Nanobody mutations at a thioredoxin surface

The target is thioredoxin from Eubacteriaceae: MKQFRDISDIKEAICQDNFFILVFSSSNCNVCISVKENIQHLLNKYPYLNFYQVPIDELPAASGDFLVFTVPTVALFHQGKEVYRASRFIPFKELEDKILFYNENL

The starting nanobody, numbered sequentially along its chain: QVQLQESGGGLVQAGGSLRLSCAASGRTDSIDYIGWFRKAPGKEREFVAAIDWSDGSTYYADSVKGRFAFSRDNAKNTVYLQMNSLKPEDTAVYYCVALTISSNPNDPNKVKRYWGQGTQVTVSS

Folding the sequences together gives this model.
Amino acid sequence: MKQFRDISDIKEAICQDNFFILVFSSSNCNVCISVKENIQHLLNKYPYLNFYQVPIDELPAASGDFLVFTVPTVALFHQGKEVYRASRFIPFKELEDKILFYNENL
Amino acid sequence: QVQLQESGGGLVQAGGSLRLSCAASGRTDSIDYIGWFRKAPGKEREFVAAIDWSDGSTYYADSVKGRFAFSRDNAKNTVYLQMNSLKPEDTAVYYCVALTISSNPNDPNKVKRYWGQGTQVTVSS
């Protein structure tokens, strides 16, 4: 899972990507550990899908740019638009269903 | 489909208090989150506080925890941000923002954003 050091690098990468997930986390978030593990499972299953980790505690400006209220937050983007979001309690079955739906409509 | 009107900004001395209001109208039954973001000159927009509309859970940025308190009046579809112990660093335009997340099978969970016009908060030293 790719991690960024600068908010401008995140914006540049997602501007060029048509299908990706942002994972918003912090170092003091125990729930984020299990969410990252589940995301790694999805990454292994869907290797064509880019997952980008955004550490809000290291990059606080990202909270303003992506309207992130809490961590963990998972957001799915398709063709530059945010098409799915979940916070705190991530329903991974629903997320996977959205991945499959939007992959068929690439 | 959702309109937001902020009020309550102004000029206050450091250590003082202000109470911001955000009145929501339109399709307010579709709101999933409502919150406050702020933009200071020369800085990126940042999260301040939010409420999950369904269960009432509140979230705060670390920079405002213990000083700001979020509340709501469901009868008026209005949220409030009580800002105490204000610092010059809190000077910004404060925006009310609502997020709606559609679960309609024909609209696959689109995330929509609605912004107020902003209210200026100025904290003088």

All structures and binding effects described here are computed predictions, not measurements.

Round 1 introduces Y59E, L99V and K110V into the starting nanobody, the initial template. In CDR2, Y59 rests against target T70 and R88 and hydrogen-bonds to R88. In CDR3, L99 contacts target F69 and K110 grazes target V83. Predicted binding is weaker, and the template is kept. No reliable pose emerges, although smaller side chains at 59 and 99 may cover the target less well.

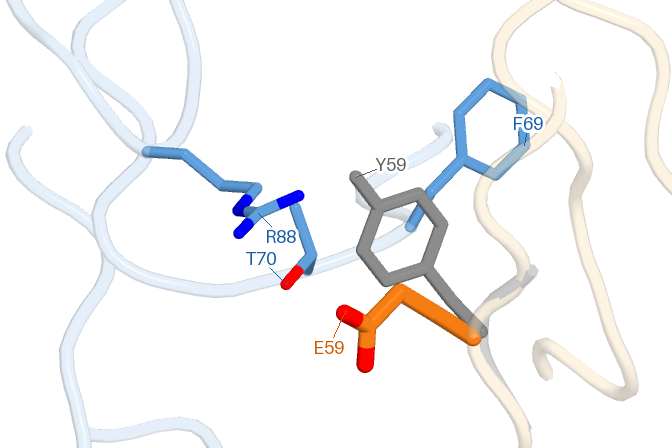
Y59E overlaid on the template pose near target F69, T70 and R88, with the old side chain gray, the new one orange and target residues blue. Only one of the repeated predictions is pictured each time, with dashes for its possible hydrogen bonds; the text follows the consensus of the predictions, so the two can differ.

Round 2 makes the CDR3 mutations P108L and V111N. P108 lightly touches target V83 and Y102, while V111 lies against target strand residues E82 and Y84. The variant is expected to be a weaker binder and is discarded. Its placement is uncertain, but losing either proline's rigidity or valine's nonpolar surface could be responsible.

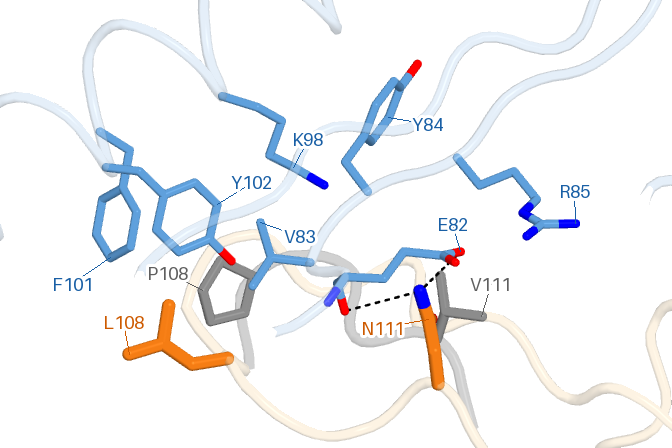
V111N and P108L near target E82, V83, Y84 and Y102.

Round 3 combines A50W, N109V and V111R. A50 in CDR2 contacts target F69, N109 has no consistent partner, and V111 meets target E82 and Y84. The template stays, since predicted binding is weaker. The variant finds no dependable pose, possibly because tryptophan and arginine crowd sites that held small side chains.

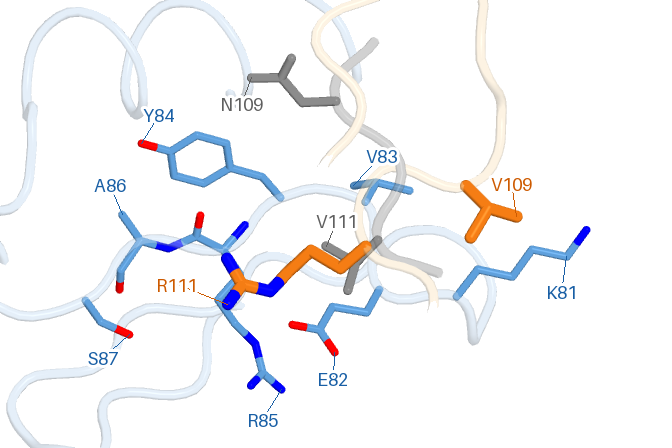
V111R and N109V overlaid on the template pose beside target residues K81 to S87.

Round 4 tests Y33F, Y59I and N109P. Y33 in CDR1 leans on target F69, Y59 contacts target T70 and R88, and N109 lacks a steady contact. This combination is expected to be a weaker binder and is dropped. Both tyrosine hydroxyls are gone and proline restricts CDR3, but without a reliable pose these effects cannot be separated.

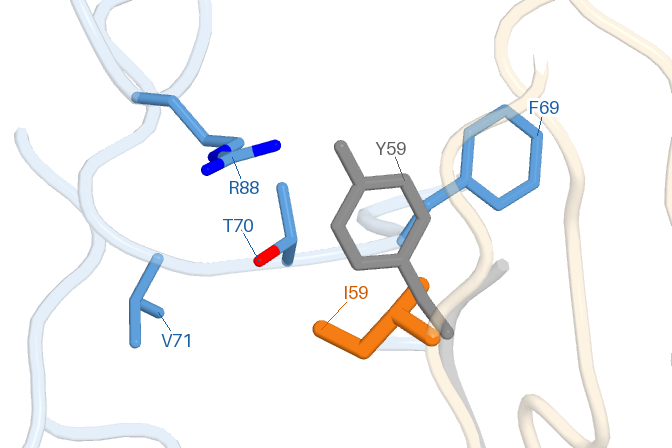
Y59I overlaid on the template pose near target F69, T70, V71 and R88.

Round 5 pairs P108V with V111K, replacing the proline that brushes target V83 and Y102 and the valine against target E82 and Y84. Predicted binding is weaker, leaving the template unchanged. The pose is again unresolved. All three variants with a polar or charged residue at 111 fare poorly, suggesting a preference for a compact nonpolar side chain, though each carries other mutations.

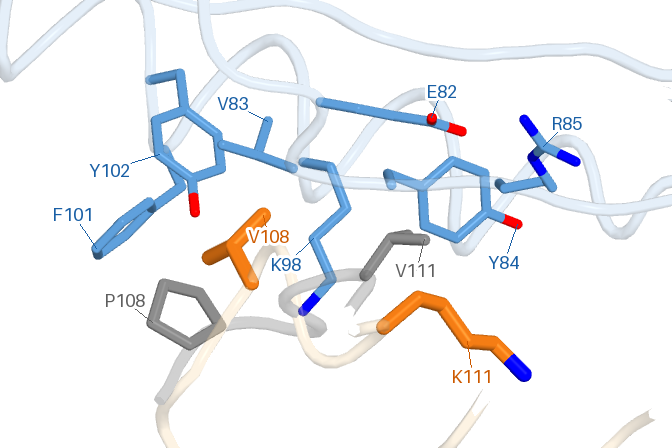
V111K and P108V overlaid on the template pose near target E82, V83, Y84 and Y102.

Round 6 alters CDR1 with D32Y and Y33F. D32 has no regular target contact, whereas Y33 touches target F69. The result is expected to be a weaker binder and is set aside. No trustworthy pose is available to explain why, although Y33F has now appeared in two unfavorable combinations.

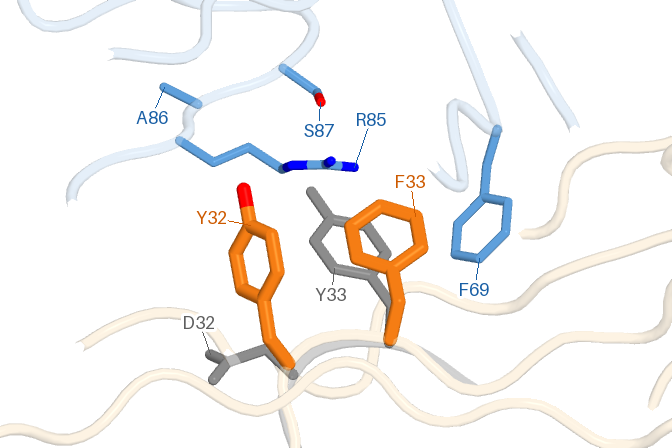
Y33F and D32Y near target F69, R85, A86 and S87.

Round 7 brings together S57D, L99R and I101V. In the template, S57 grazes target R88, L99 contacts target F69, and I101 grazes target R85. Predicted binding is weaker, so none is retained. The variant cannot be placed reliably. Arginine at 99 would put a positive charge near target R85 and beside a hydrophobic patch, a plausible penalty.

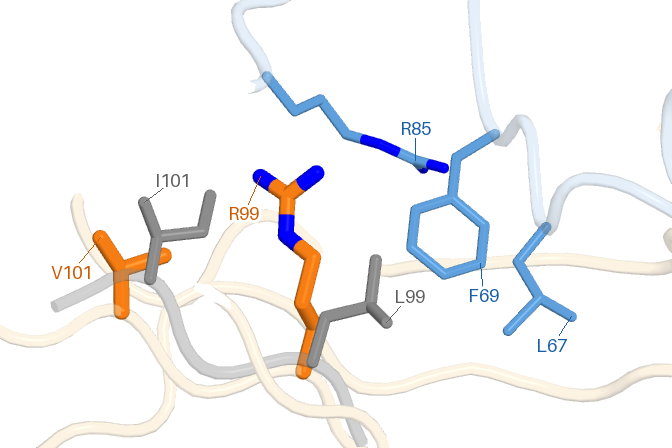
L99R and I101V overlaid on the template pose near target L67, F69 and R85.

Round 8 makes N109G and K110E in CDR3, where N109 has no stable partner and K110 just reaches target V83. This variant is expected to be a stronger binder and becomes the template. The G109 backbone hydrogen-bonds to target Y102, and E110 lies against target K81. Glutamate probably suits a neighboring lysine better than another lysine does, while glycine may let the loop settle closer.

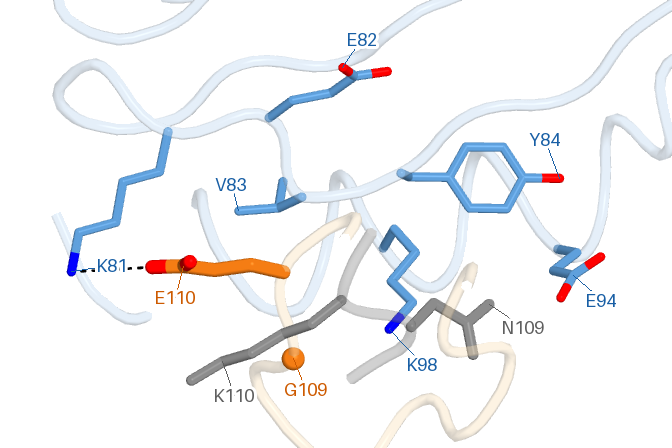
K110E and N109G near target K81, V83 and K98.

Round 9 tries I101V, E110K and R113W. The binder's I101 skims target R85, and E110 contacts target K81. R113 rests on target L67 and forms a salt bridge with target E82, despite the like charge of R85 nearby. Predicted binding is much weaker, and the round 8 template stands. There is no reliable pose, but the likely costs are a positive charge restored near K81 and the loss of the partner for E82.

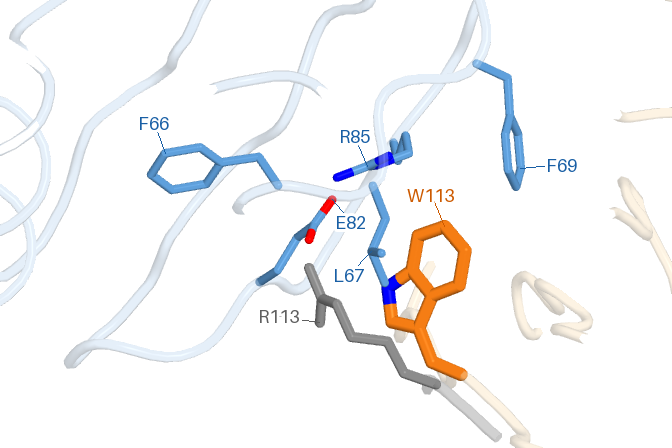
R113W near target F66, L67, F69, E82 and R85.

Round 10 introduces D32G in CDR1 with N104D and D107E in CDR3. None of the old residues touches the target consistently. Predicted binding is stronger, and all three mutations enter the template. G32 and D104 still lack steady contacts, but E107 forms a salt bridge with target K81, perhaps because glutamate reaches farther than aspartate. Elsewhere, binder F37 gains contact with target S63, binder R45 pairs with target D65, and the P108 backbone hydrogen-bonds to target K98. The benefit may therefore reflect a broader adjustment of the interface.

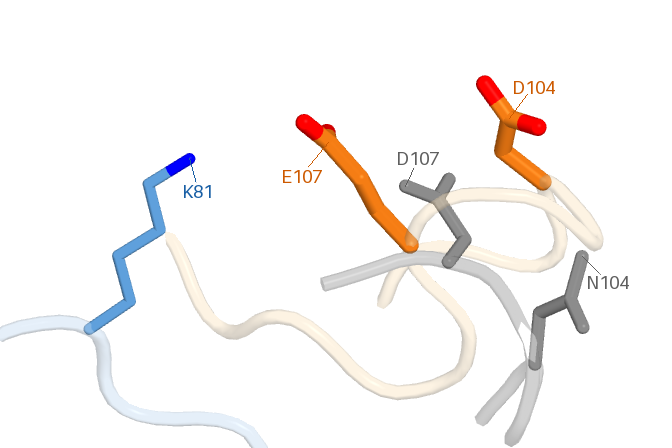
D107E and N104D with target K81, showing the earlier binder overlaid on the variant's pose.

Round 11 combines L99I, G109M and R113S. In the current template, L99 contacts target F69 and R85, and G109 brushes target E82, V83, Y84 and K98. R113 lies against target F66 and L67, hydrogen-bonds to the F66 backbone and pairs with target E82. The variant is expected to be a much weaker binder and is rejected. I99 moves onto L67, while M109 only grazes V83 and S113 only grazes L67. V111 gains packing against target Y84, but the contacts that F37, R45 and P108 acquired in round 10 disappear. Serine can replace neither arginine's reach nor its charge, which probably contributes to the decline.

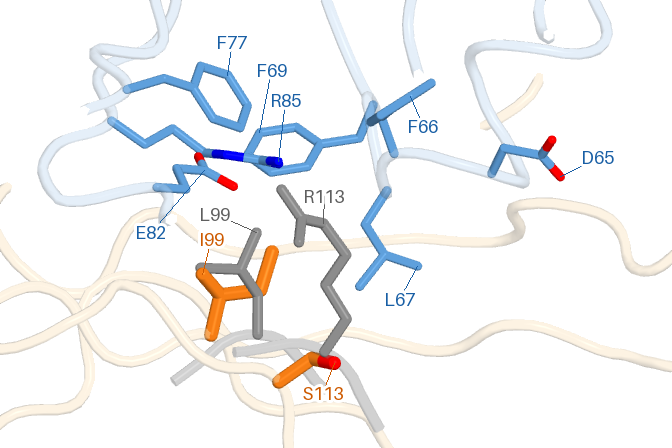
R113S and L99I near target F66, L67, F69, E82 and R85.

Round 12 tests Y33H, G109D and Y114H. Y33 contacts target F69, G109 lightly touches the target's E82 to Y84 strand and K98, and Y114 grazes target L67. Predicted binding is much weaker, so the template is retained. H33 still meets F69, while H114 has no steady partner. D109 packs against target V83 and Y102, hydrogen-bonds to Y102 and forms a salt bridge with K98, and V111 gains contact with Y84. However, the binder loses the R45 salt bridge, the P108 hydrogen bond and the packing of W115 on target G64. Attractive local contacts can evidently accompany a poorer interface overall.

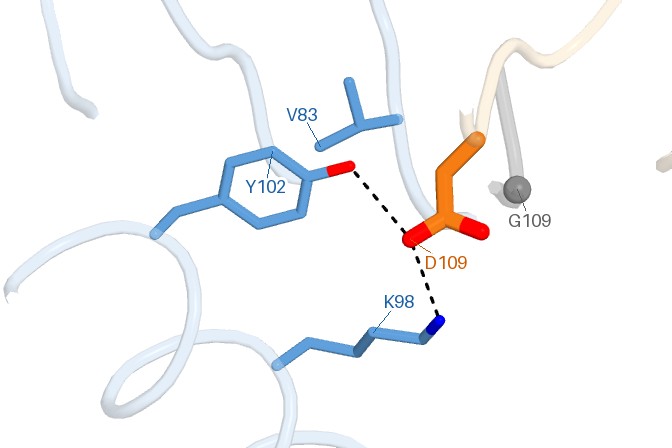
G109D with target V83, K98 and Y102.

Round 13 makes P108Y and E110P. P108 contacts target F101 and hydrogen-bonds through its backbone to target K98, while E110 now only skims target K81, E82 and V83. The variant is expected to be a much weaker binder and is not carried forward. Y108 lies against target F101 and Y102, and P110 barely reaches E82 and V83. Binder S57, D104 and V111 gain contacts with target R88, K98 and Y84, respectively, while W115 loses target G64. These contacts do not readily explain so large a decline. Relocating a proline may strain the loop, and a negative charge near K81 is also lost.

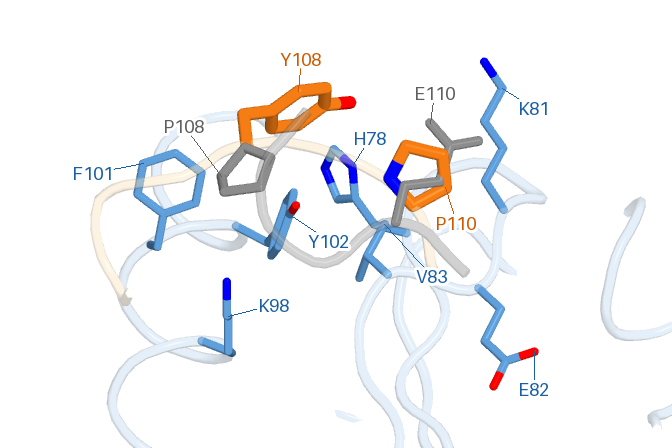
P108Y and E110P near target K81, V83, K98, F101 and Y102.

Round 14 applies Y33T, L99I and G109N. Y33 rests on target F69, L99 touches target F69 and R85, and G109 has only glancing contacts with the target's E82 to Y84 strand and K98. Predicted binding is stronger, making this the new template. T33 keeps the F69 contact, and I99 spans L67, F69 and R85. N109 packs against V83 and K98 and hydrogen-bonds to target Y102. V111 gains packing on Y84, although P108 loses its bond to K98. Broader nonpolar contact and a neutral hydrogen-bonding group may both help, but context seems to matter: L99I also appeared in round 11, and N109 is the original residue, which initially had no steady partner.

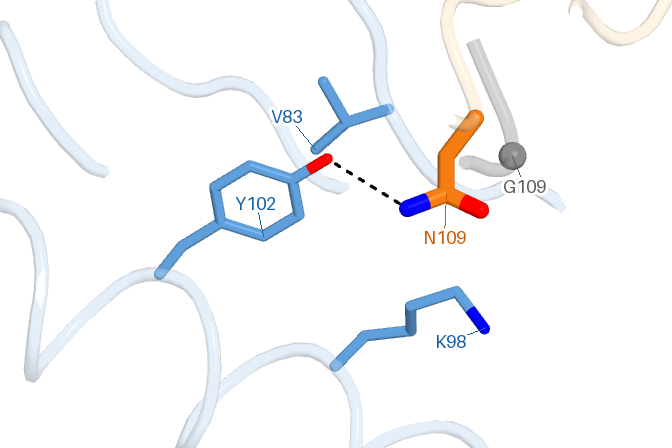
G109N with target V83, K98 and Y102.

Round 15 pairs A98K with E110H in CDR3. The binder's A98 grazes target L67, and E110 lies against target K81. This variant is expected to be a much weaker binder, and the round 14 template remains. No dependable pose is found. A long, charged lysine may fit poorly near L67, and histidine removes the negative charge beside K81.

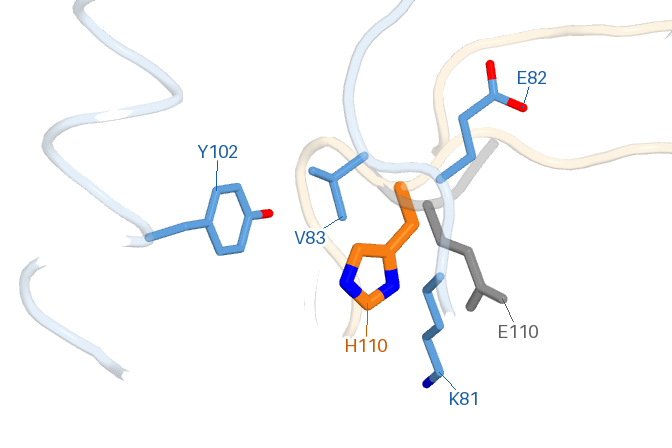
E110H near target K81, E82, V83 and Y102.

Round 16 introduces Y59F and R113A. Y59 contacts target T70 and R88, while R113 lies along target F66 and L67 and pairs with target E82. Predicted binding is much weaker, and the mutations are discarded. F59 preserves both tyrosine contacts, but A113 only brushes L67. N109 gains a hydrogen bond to target K98, whereas R45 loses its salt bridge, I99 loses target R85 and V111 loses its packing on target Y84. Removing arginine is the likelier cause, consistent with rounds 9 and 11, though it is never tested alone.

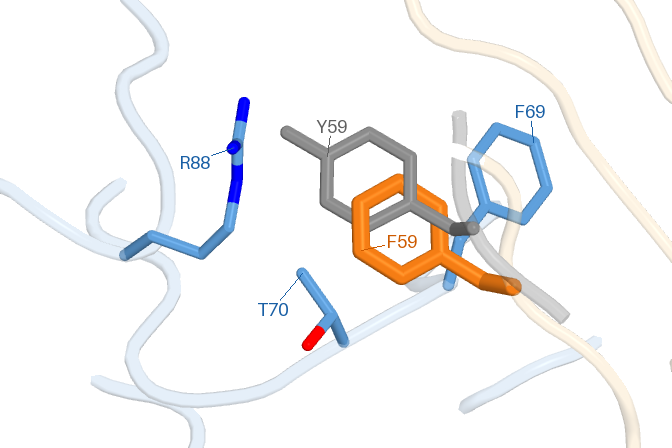
Y59F near target F69, T70 and R88.

The best design is the round 14 template, which is expected to be a much stronger binder than the starting nanobody and has a confidently predicted interface. It carries D32G, Y33T, L99I, N104D, D107E and K110E, with position 109 back at asparagine.

Its sequence is: QVQLQESGGGLVQAGGSLRLSCAASGRTDSIGTIGWFRKAPGKEREFVAAIDWSDGSTYYADSVKGRFAFSRDNAKNTVYLQMNSLKPEDTAVYYCVAITISSDPNEPNEVKRYWGQGTQVTVSS

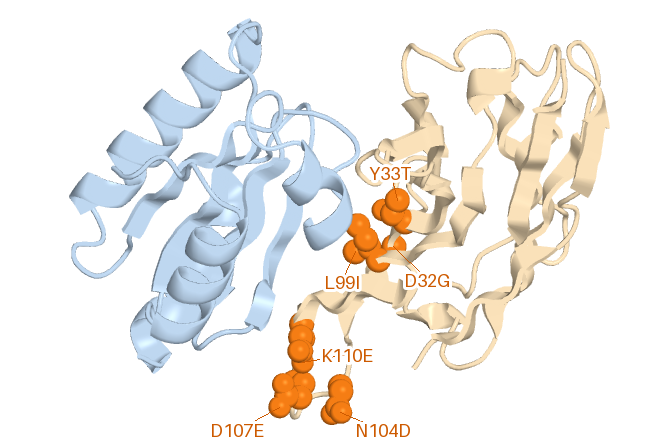
The final complex, with the target pale blue, the binder pale orange and side chains that differ from the start shown as orange spheres.

The predictions favor a binder that surrounds the target's hydrophobic loop residues L67 and F69. Aromatic framework residues F37, F47 and W115 share this task with the smaller T33, A50, V97 and I99, while Y59 supplies a ring against target T70 and R88. Around this patch, the favored design has arginine at 45 for target D65, and arginine at 113 to lie along target F66 and L67 and pair with E82.

In CDR3, the predictions favor glutamates at 107 and 110 near target K81, proline at 108, and a small neutral residue at 109, with asparagine reaching target V83, K98 and Y102. Valine suits position 111, where it packs on target E82 and Y84 and joins E82 in a backbone hydrogen bond. Since the mutations are always tested in combination, these preferences remain inferences. The changes to avoid are replacing R113 or P108, giving up the negative charge at 110, placing polar or charged side chains at 111, and adding bulk or positive charge at 50, 98 or 99 beside the hydrophobic patch.